Substitutions in a nanobody against a rhodanese-like domain-containing protein

The target is a rhodanese-like domain-containing protein from Gammaproteobacteria.

Target sequence: MKIIGDDDVVFVDVREAGEITKNGKIRGAVHVPRGVLEFQIDPSSSMHNDVFSSGKKIIFYCASGGRSMLAAGVAAEMGLSDPVFLEGGFKAWEKAGGAIDRESE

Starting nanobody sequence: DVQLVESGGGLVQPGGSLRLSCAASGRTFSIFNMGWFRQAPGKEREFVVAINLFDKTKDAVSLEGRFTISRDNAKNTVYLQINSLRPEDTAVYYCASDEYVSLRASPNPDDYHYWGQGTLVTVSS

The predicted pose of the binder on its target:
Amino acid sequence: MKIIGDDDVVFVDVREAGEITKNGKIRGAVHVPRGVLEFQIDPSSSMHNDVFSSGKKIIFYCASGGRSMLAAGVAAEMGLSDPVFLEGGFKAWEKAGGAIDRESE
Amino acid sequence: DVQLVESGGGLVQPGGSLRLSCAASGRTFSIFNMGWFRQAPGKEREFVVAINLFDKTKDAVSLEGRFTISRDNAKNTVYLQINSLRPEDTAVYYCASDEYVSLRASPNPDDYHYWGQGTLVTVSS
């Protein structure tokens, strides 16, 4: 199943690394743990992640949506254009048969 | 400033076809559920068809597959193809979009936050 297939869209996974190791992540997602999110958004931070200055549409997600809804709120306050989150999070993505990147067996 | 603008409505004869357009601004609609609804005089707003971010569609069974949704991501536009038009299809047709990214195309109008102003389709006898 192809995520929209648009180079202008990126999923950002705000879960902890252990959740990704255990369950995988949405295919092509960029991992930005919630605890460092603001540092990775801030263009003046040494931790800045270029995904947030790329002009791409950012879709935040976590396991079930709660953390990512708040992450989208913080991102909007910091100036990202129309950040959104995935309702139901990674759990809903799995249930819908979405493509997943898995680190290992 | 999310805006949805429907166009393409008009007067058509029974058995004809019509394609409605919904031009969107203020967001990229390829990642949201988009839906078409309609409201005939004196009736409640009725679900017609919806499309999700995977291009999976859901349509109202009562419409017998005569209504097809599609979208053109480059134009940020959603279409409704209406075939085999009948007088009971006379209605104002509305385009709608949800507030957040959801994997389920919903037939419930309460799940959609953004609405166009509508375009009138009249099927004459």

All structures and binding effects here come from computation, not measurement.

The first step makes two substitutions in the binder, F32Y and S102T (numbering runs sequentially along each chain). F32, in CDR1, rests against target K57 and V84, while S102, in CDR3, hydrogen-bonds to target E87. Is the pair predicted to be a help, a hindrance, or neither for binding? A serious hindrance. The variant cannot be placed reliably on the target, and this step alone cannot divide the blame. The starting design remains the parent sequence, on which the next variant is built.

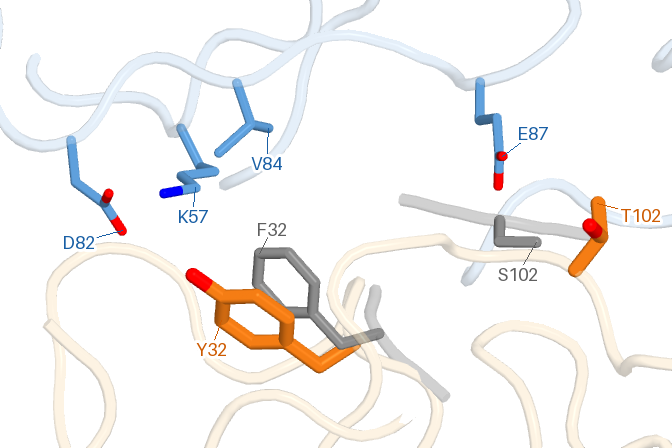
F32Y and S102T overlaid on the parent pose near target K57, D82, V84 and E87, with old side chains gray, new ones orange and target residues blue. The close-ups each come from a single predicted structure, whose polar contacts are dashed; the discussion ignores those that don't recur across predictions.

Binder I31 lies against target V9, K57 and I59, and binder L103 against target L86, A92, W93 and A96. If we swap in I31T and L103Y, does the modelled binder hold on any differently? Yes, it loses much of its hold, and no dependable pose emerges. Making two nonpolar contacts more polar at once may be the cost, though either substitution could be responsible.

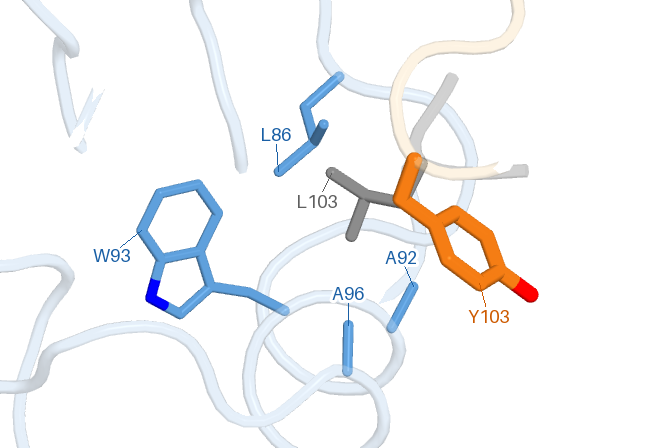
L103Y overlaid on the parent pose, beside target L86, A92, W93 and A96.

In the binder's CDR2, F54 touches target M1 and W93, while K56 has no lasting partner. Might the F54L, K56N variant be expected to bind more poorly? No, it should bind better, and it becomes the parent sequence. L54 keeps both contacts and adds target A96 and G98, while N56 hydrogen-bonds to the backbone of target A96. Binder L53 also meets target W93, although binder Y100 leaves target F85 and binder S102 loses its hydrogen bond. A smaller hydrophobic side chain and a short amide may seat the loop better against the target's helix, but the credit belongs to the pair.

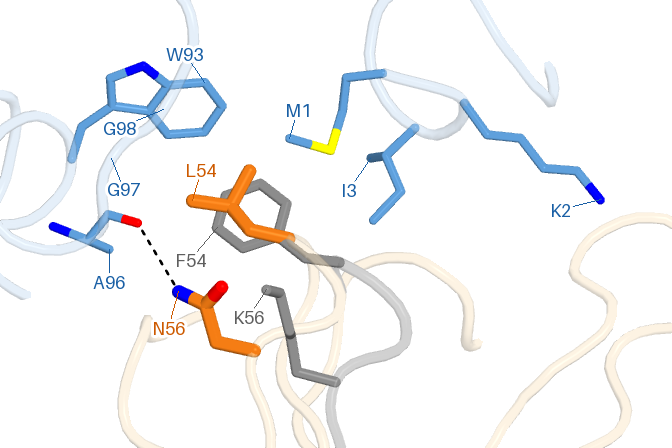
F54L and K56N with target M1, K2, I3, W93, A96, G97 and G98.

Binder L54 now contacts target M1, W93, A96 and G98. In CDR3, V101 sits against target V84 and shares a backbone hydrogen bond with target E87. Is predicted binding lower or higher after L54V and V101F? Much lower, with no trustworthy pose. Valine may reach too little of the surface, or the phenyl ring may crowd the paired backbones; the two effects cannot be separated.

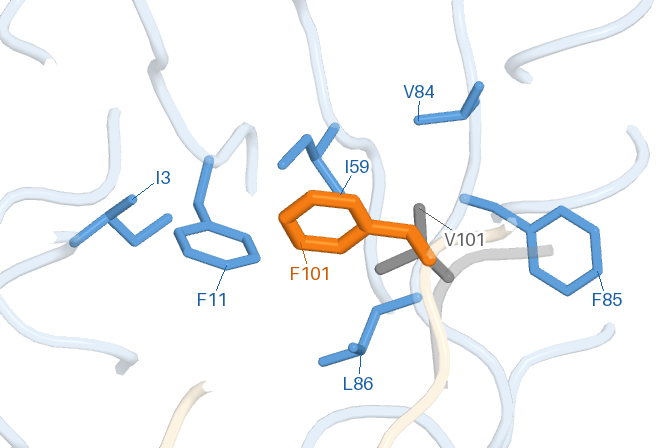
V101F with target I3, F11, I59, V84, F85 and L86.

In the parent sequence, binder S102 leans on target E87. Where does S102T alone land in predicted binding relative to that parent? Far below it, and the binder's placement becomes uncertain. Threonine keeps the hydroxyl but adds a methyl group close to the backbone, which this version of CDR3 may accommodate poorly. There are no reliable contacts to confirm that.

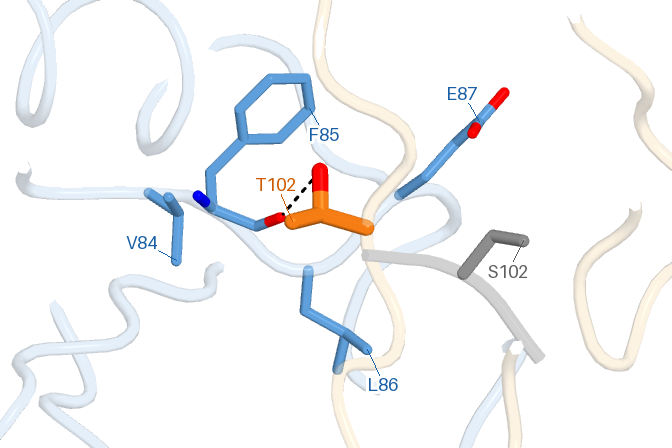
S102T with target V84, F85, L86 and E87.

Binder L53 touches target I3 and W93, and its neighbor L54 touches target M1, W93, A96 and G98. Were the binder to carry L53N and L54F, how would it fare? Likely far worse than the parent sequence, as the prediction finds no convincing pose. Phenylalanine occupies position 54 in the starting design, so suspicion leans toward the polar asparagine, though this pair does not isolate it.

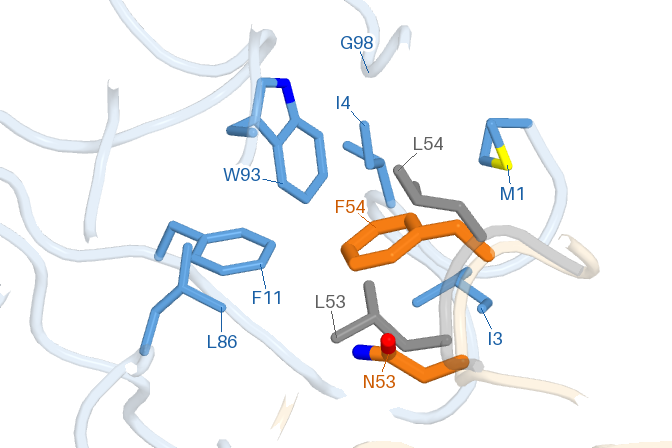
L53N and L54F overlaid on the parent pose, near target M1, I3, I4, F11, L86, W93 and G98.

L103, in the binder's CDR3, covers target L86 and the target helix residues A92, W93 and A96. What is your verdict on L103T: a help, a hindrance, or neither? Neither, really: predicted binding is about the same, and the parent sequence keeps leucine. T103 retains only target A96, and binder S102 slips off target E87. The contacts do not explain why this thinner packing costs so little.

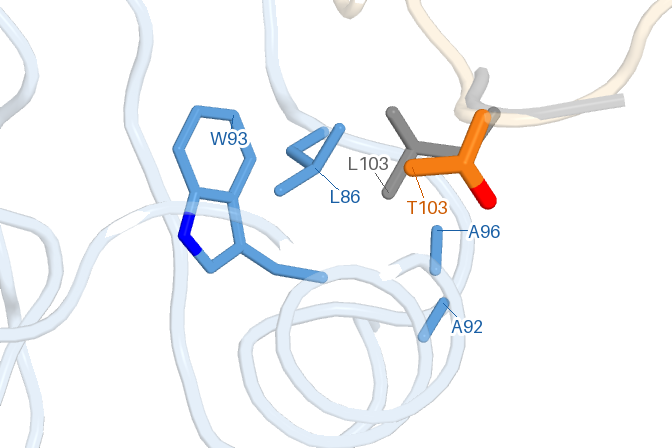
L103T with target L86, A92, W93 and A96.

This step makes L53N alone, replacing the binder leucine that lies on target I3 and W93. Is the binder predicted to hold on any differently? Yes, it loses hold badly and has no well-defined position on the target. Asparagine is close to leucine in size, so polarity is the likely problem: its amide would give up water to face a largely nonpolar patch. This substitution could by itself account for the earlier result with L53N and L54F.

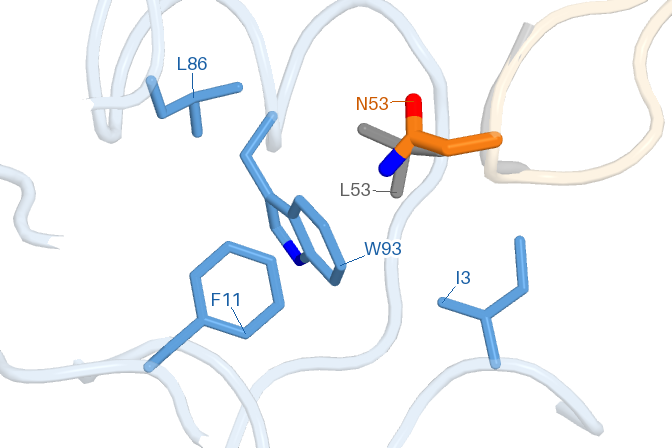
L53N overlaid on the parent pose, beside target I3, F11, L86 and W93.

L54Y puts a phenol ring where the binder's leucine meets target M1, W93, A96 and G98. Might this variant be expected to bind more poorly? Yes, much poorer binding is expected, and no reliable complex is modelled. The site probably suits a compact aliphatic group better than a long, rigid ring with a polar tip. That agrees with the earlier gain from the pair that replaces phenylalanine with leucine.

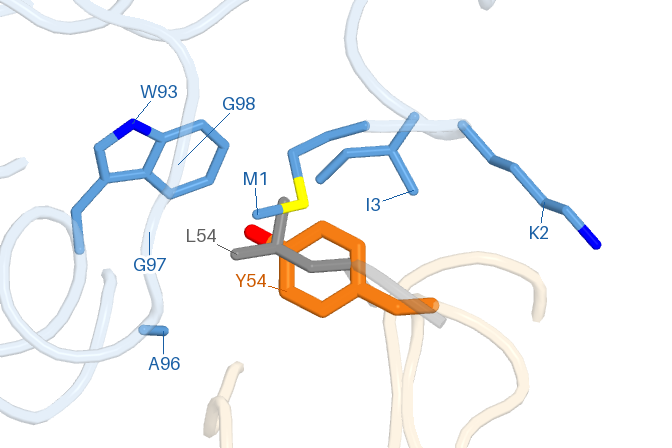
L54Y with target M1, K2, I3, W93, A96, G97 and G98.

Binder Y100, in CDR3, rests on target E87, and binder L54 still sits among target M1, W93, A96 and G98. Is computed binding lower or higher after L54W and Y100A? Far lower, with the pose left unresolved. Tryptophan may be too bulky for position 54, as tyrosine seems to be, but removing the ring at position 100 could also contribute.

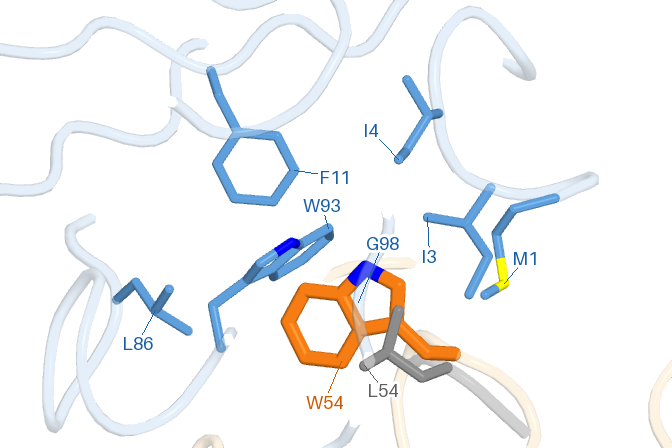
L54W overlaid on the parent pose, near target M1, I3, I4, F11, L86, W93 and G98.

Binder V101 touches target V84 with its side chain and bonds to target E87 through its backbone. Where does V101P land relative to the parent sequence? Below it in predicted binding. P101 keeps both interactions, and binder Y100 even regains target F85, so the contacts do not account for the drop. Proline restricts the backbone and has no amide hydrogen, which may suit this stretch of CDR3 less well.

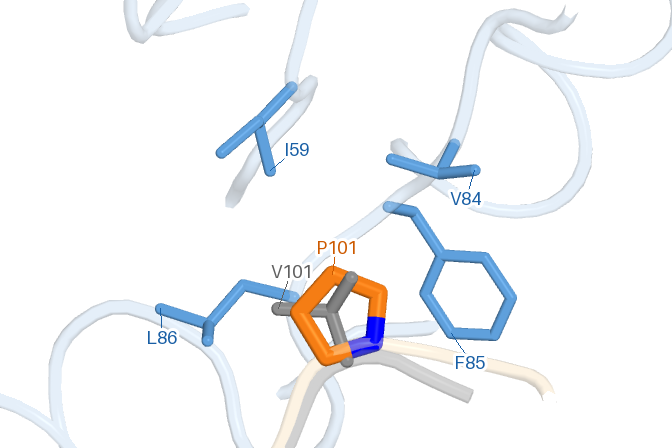
V101P with target I59, V84, F85 and L86.

Binder L53 contacts target I3 and W93, and binder L103 contacts target L86, A92, W93 and A96. Were the binder to carry L53E and L103K, how would it fare? It is predicted to fare far worse than the parent sequence, without a credible pose. Burying charges against this nonpolar surface is probably costly, although the share of each substitution is unknown.

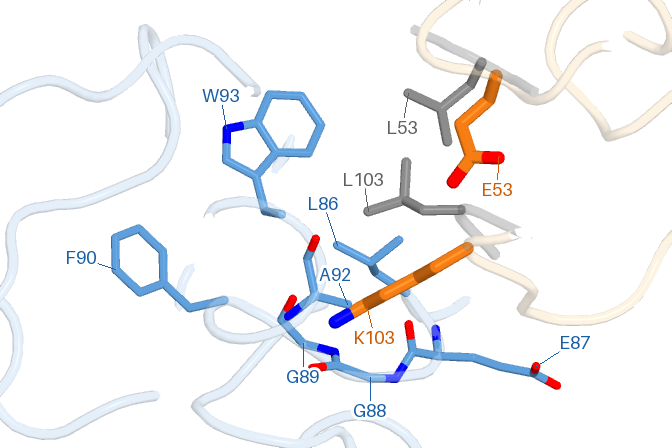
L53E and L103K overlaid on the parent pose, near target L86, E87, G88, G89, F90, A92 and W93.

S30, in the binder's CDR1, only grazes target I3, while binder V101 meets target V84 and the backbone of target E87. Would you call S30K with V101I a help, a hindrance, or neither? A hindrance to predicted binding. Yet K30 forms a salt bridge with target D6, and I101 adds target I59 to the contacts valine makes. These gains leave the result unexplained. An exposed salt bridge may earn little, or the larger side chain may strain the fit.

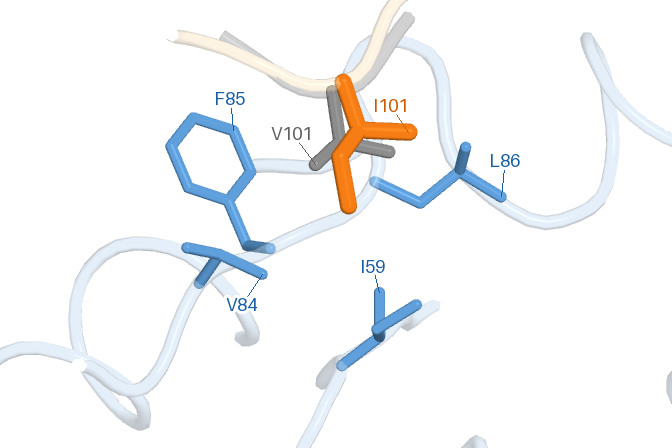
V101I with target I59, V84, F85 and L86.

L53D places a short, acidic side chain where the binder's leucine touches target I3 and W93. If we swap it in, does the modelled grip change? Yes, it weakens greatly, and the binder finds no settled placement. Aspartate, like asparagine, roughly preserves leucine's size, which strengthens the inference that this position needs nonpolar character.

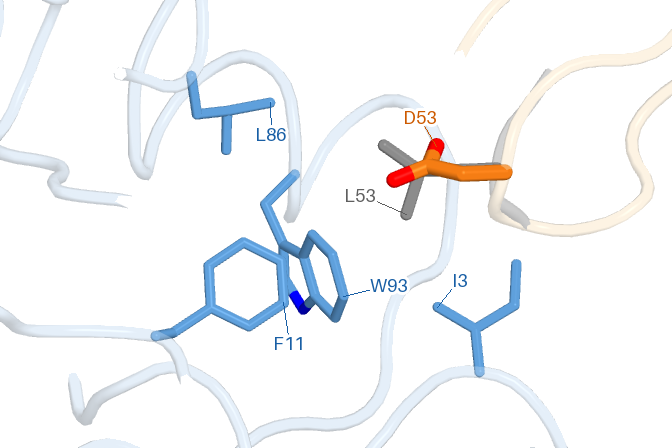
L53D overlaid on the parent pose, beside target I3, F11, L86 and W93.

The parent sequence still carries only F54L and K56N, and its CDR1 residue F32 makes no persistent contact with the target. Might F32Y alone be expected to bind more poorly? No, it should bind far better, and this variant becomes the parent sequence. Y32 brushes target K57, D82 and V84, while binder L53 leaves target I3 and binder S102 leaves target E87. The added hydroxyl may suit the charged residues nearby, but such light contacts do not fully explain so large a gain. The same substitution shows no benefit in the first step, where it comes with S102T on a different parent.

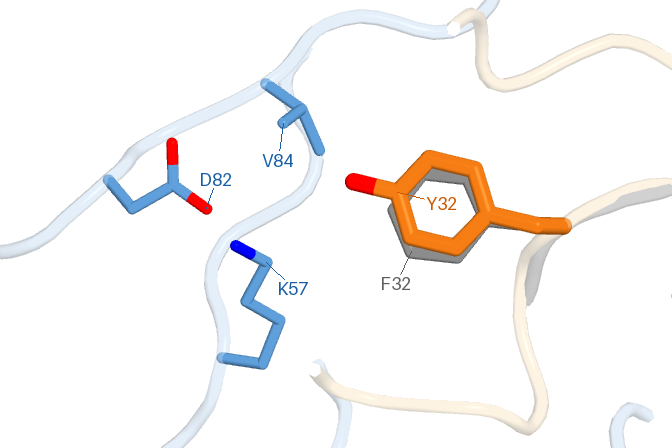
F32Y with target K57, D82 and V84.

Binder L103 now lies against target L86, A92 and A96. Is predicted binding lower or higher after L103I? Much lower. I103 keeps target A92 and A96 but trades target L86 for W93. Meanwhile binder L54 loses target A96, and binder L53 picks up target I4. Isoleucine's shape may shift how both loops sit on the helix. Branching near the backbone cannot be the whole reason, since threonine shares it, also loses target L86, and is tolerated in the previous parent.

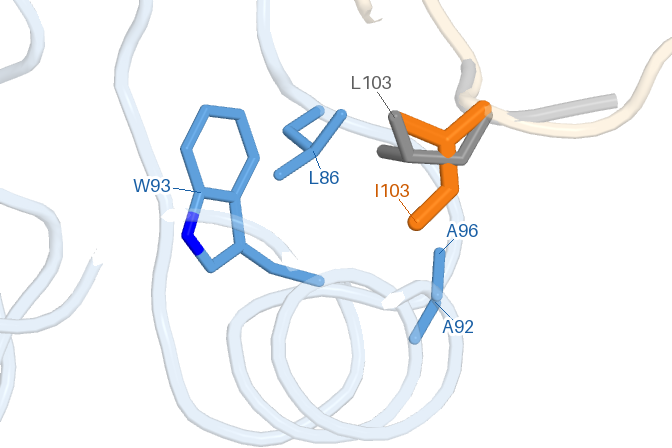
L103I with target L86, A92, W93 and A96.

Binder Y100 rests on target E87, and binder S102 just skims target L86 and E87. Where does the Y100R, S102T variant land relative to the parent sequence? Above it in predicted binding, so both substitutions are carried forward. R100 stays against target E87, T102 touches that residue lightly, and binder L53 gains target I4. Arginine's positive charge may complement the glutamate, although no salt bridge is modelled and neither substitution is isolated here. Since S102T alone hurts an earlier parent, its effect seems to depend on the surrounding sequence.

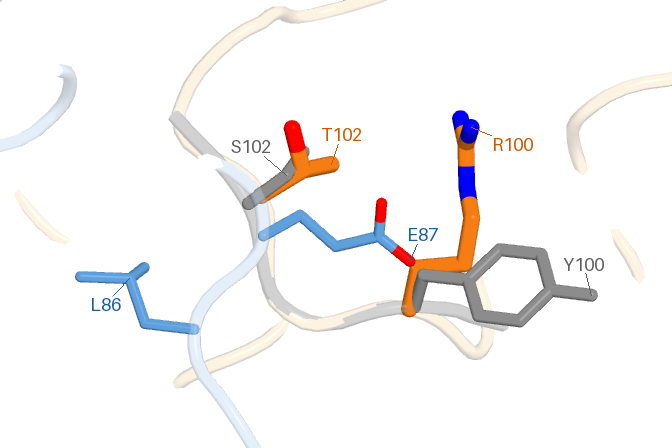
Y100R and S102T with target L86 and E87.

Binder L53 now touches target I4, while R104, in the binder's CDR3, has no regular target contact. Were the binder to carry L53M and R104D, how would it be expected to fare? Likely on par with the parent sequence, which is kept. M53 lightly meets target F11, L86 and W93, and D104 finds no steady partner. Binder L54 trades target K2 for G98, and binder T28 and S30 lose their packing against target K57 and D6, respectively. Methionine plausibly preserves the nonpolar character of position 53, while the charge reversal may matter little outside the contact surface.

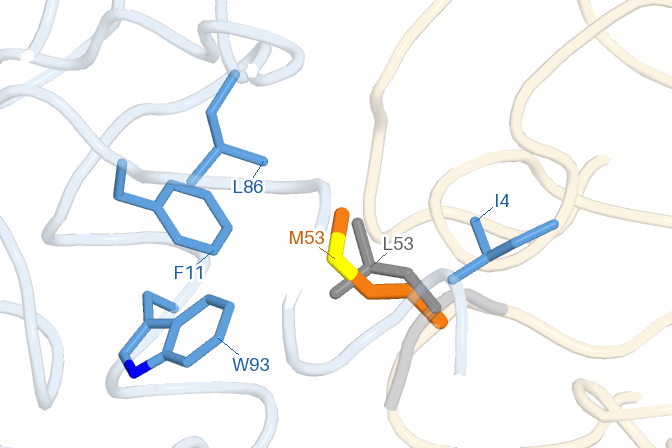
L53M with target I4, F11, L86 and W93.

The best design overall carries F32Y, F54L, K56N, Y100R and S102T. It is predicted to bind far better than the starting nanobody, and its interface is modelled with confidence.

Final sequence: DVQLVESGGGLVQPGGSLRLSCAASGRTFSIYNMGWFRQAPGKEREFVVAINLLDNTKDAVSLEGRFTISRDNAKNTVYLQINSLRPEDTAVYYCASDERVTLRASPNPDDYHYWGQGTLVTVSS

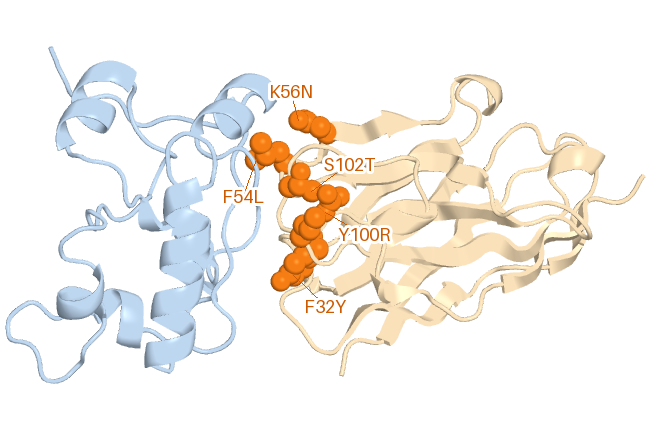
The whole final complex, with the target pale blue, the binder pale orange and the side chains that differ from the start shown as orange spheres.

For this target, the predictions favor a binder with medium-sized aliphatic side chains at the heart of its interface. Binder I31 covers target V9, K57 and I59. Binder V101 fits against target I59, V84 and L86 and pairs its backbone with target E87. Binder L54 and L103 share the target helix around W93 and A96, and binder L53 and L54 meet the target's N-terminal loop. Position 53 appears to need a nonpolar residue such as leucine or methionine, position 54 does best with leucine, and position 103 accepts leucine or, in the one parent tried, threonine.

Around that core, the predictions favor polar groups. Tyrosine at binder position 32 gives the clearest gain from a single substitution, despite its slight contacts. Binder N56 hydrogen-bonds to target K2 and the backbone of target A96, binder S30 to target D6, and binder framework residue N73 to the backbone of target G5. Binder R100 and T102 are favored as a pair near target E87.

The predictions argue against asparagine or aspartate at binder position 53, tyrosine and probably other large rings at 54, proline at 101, isoleucine at 103, and S102T without the accompanying substitutions. Larger residues at 101 also look unpromising, though they are tried only in pairs. Suitable shape and polarity appear to matter more here than simply adding contacts.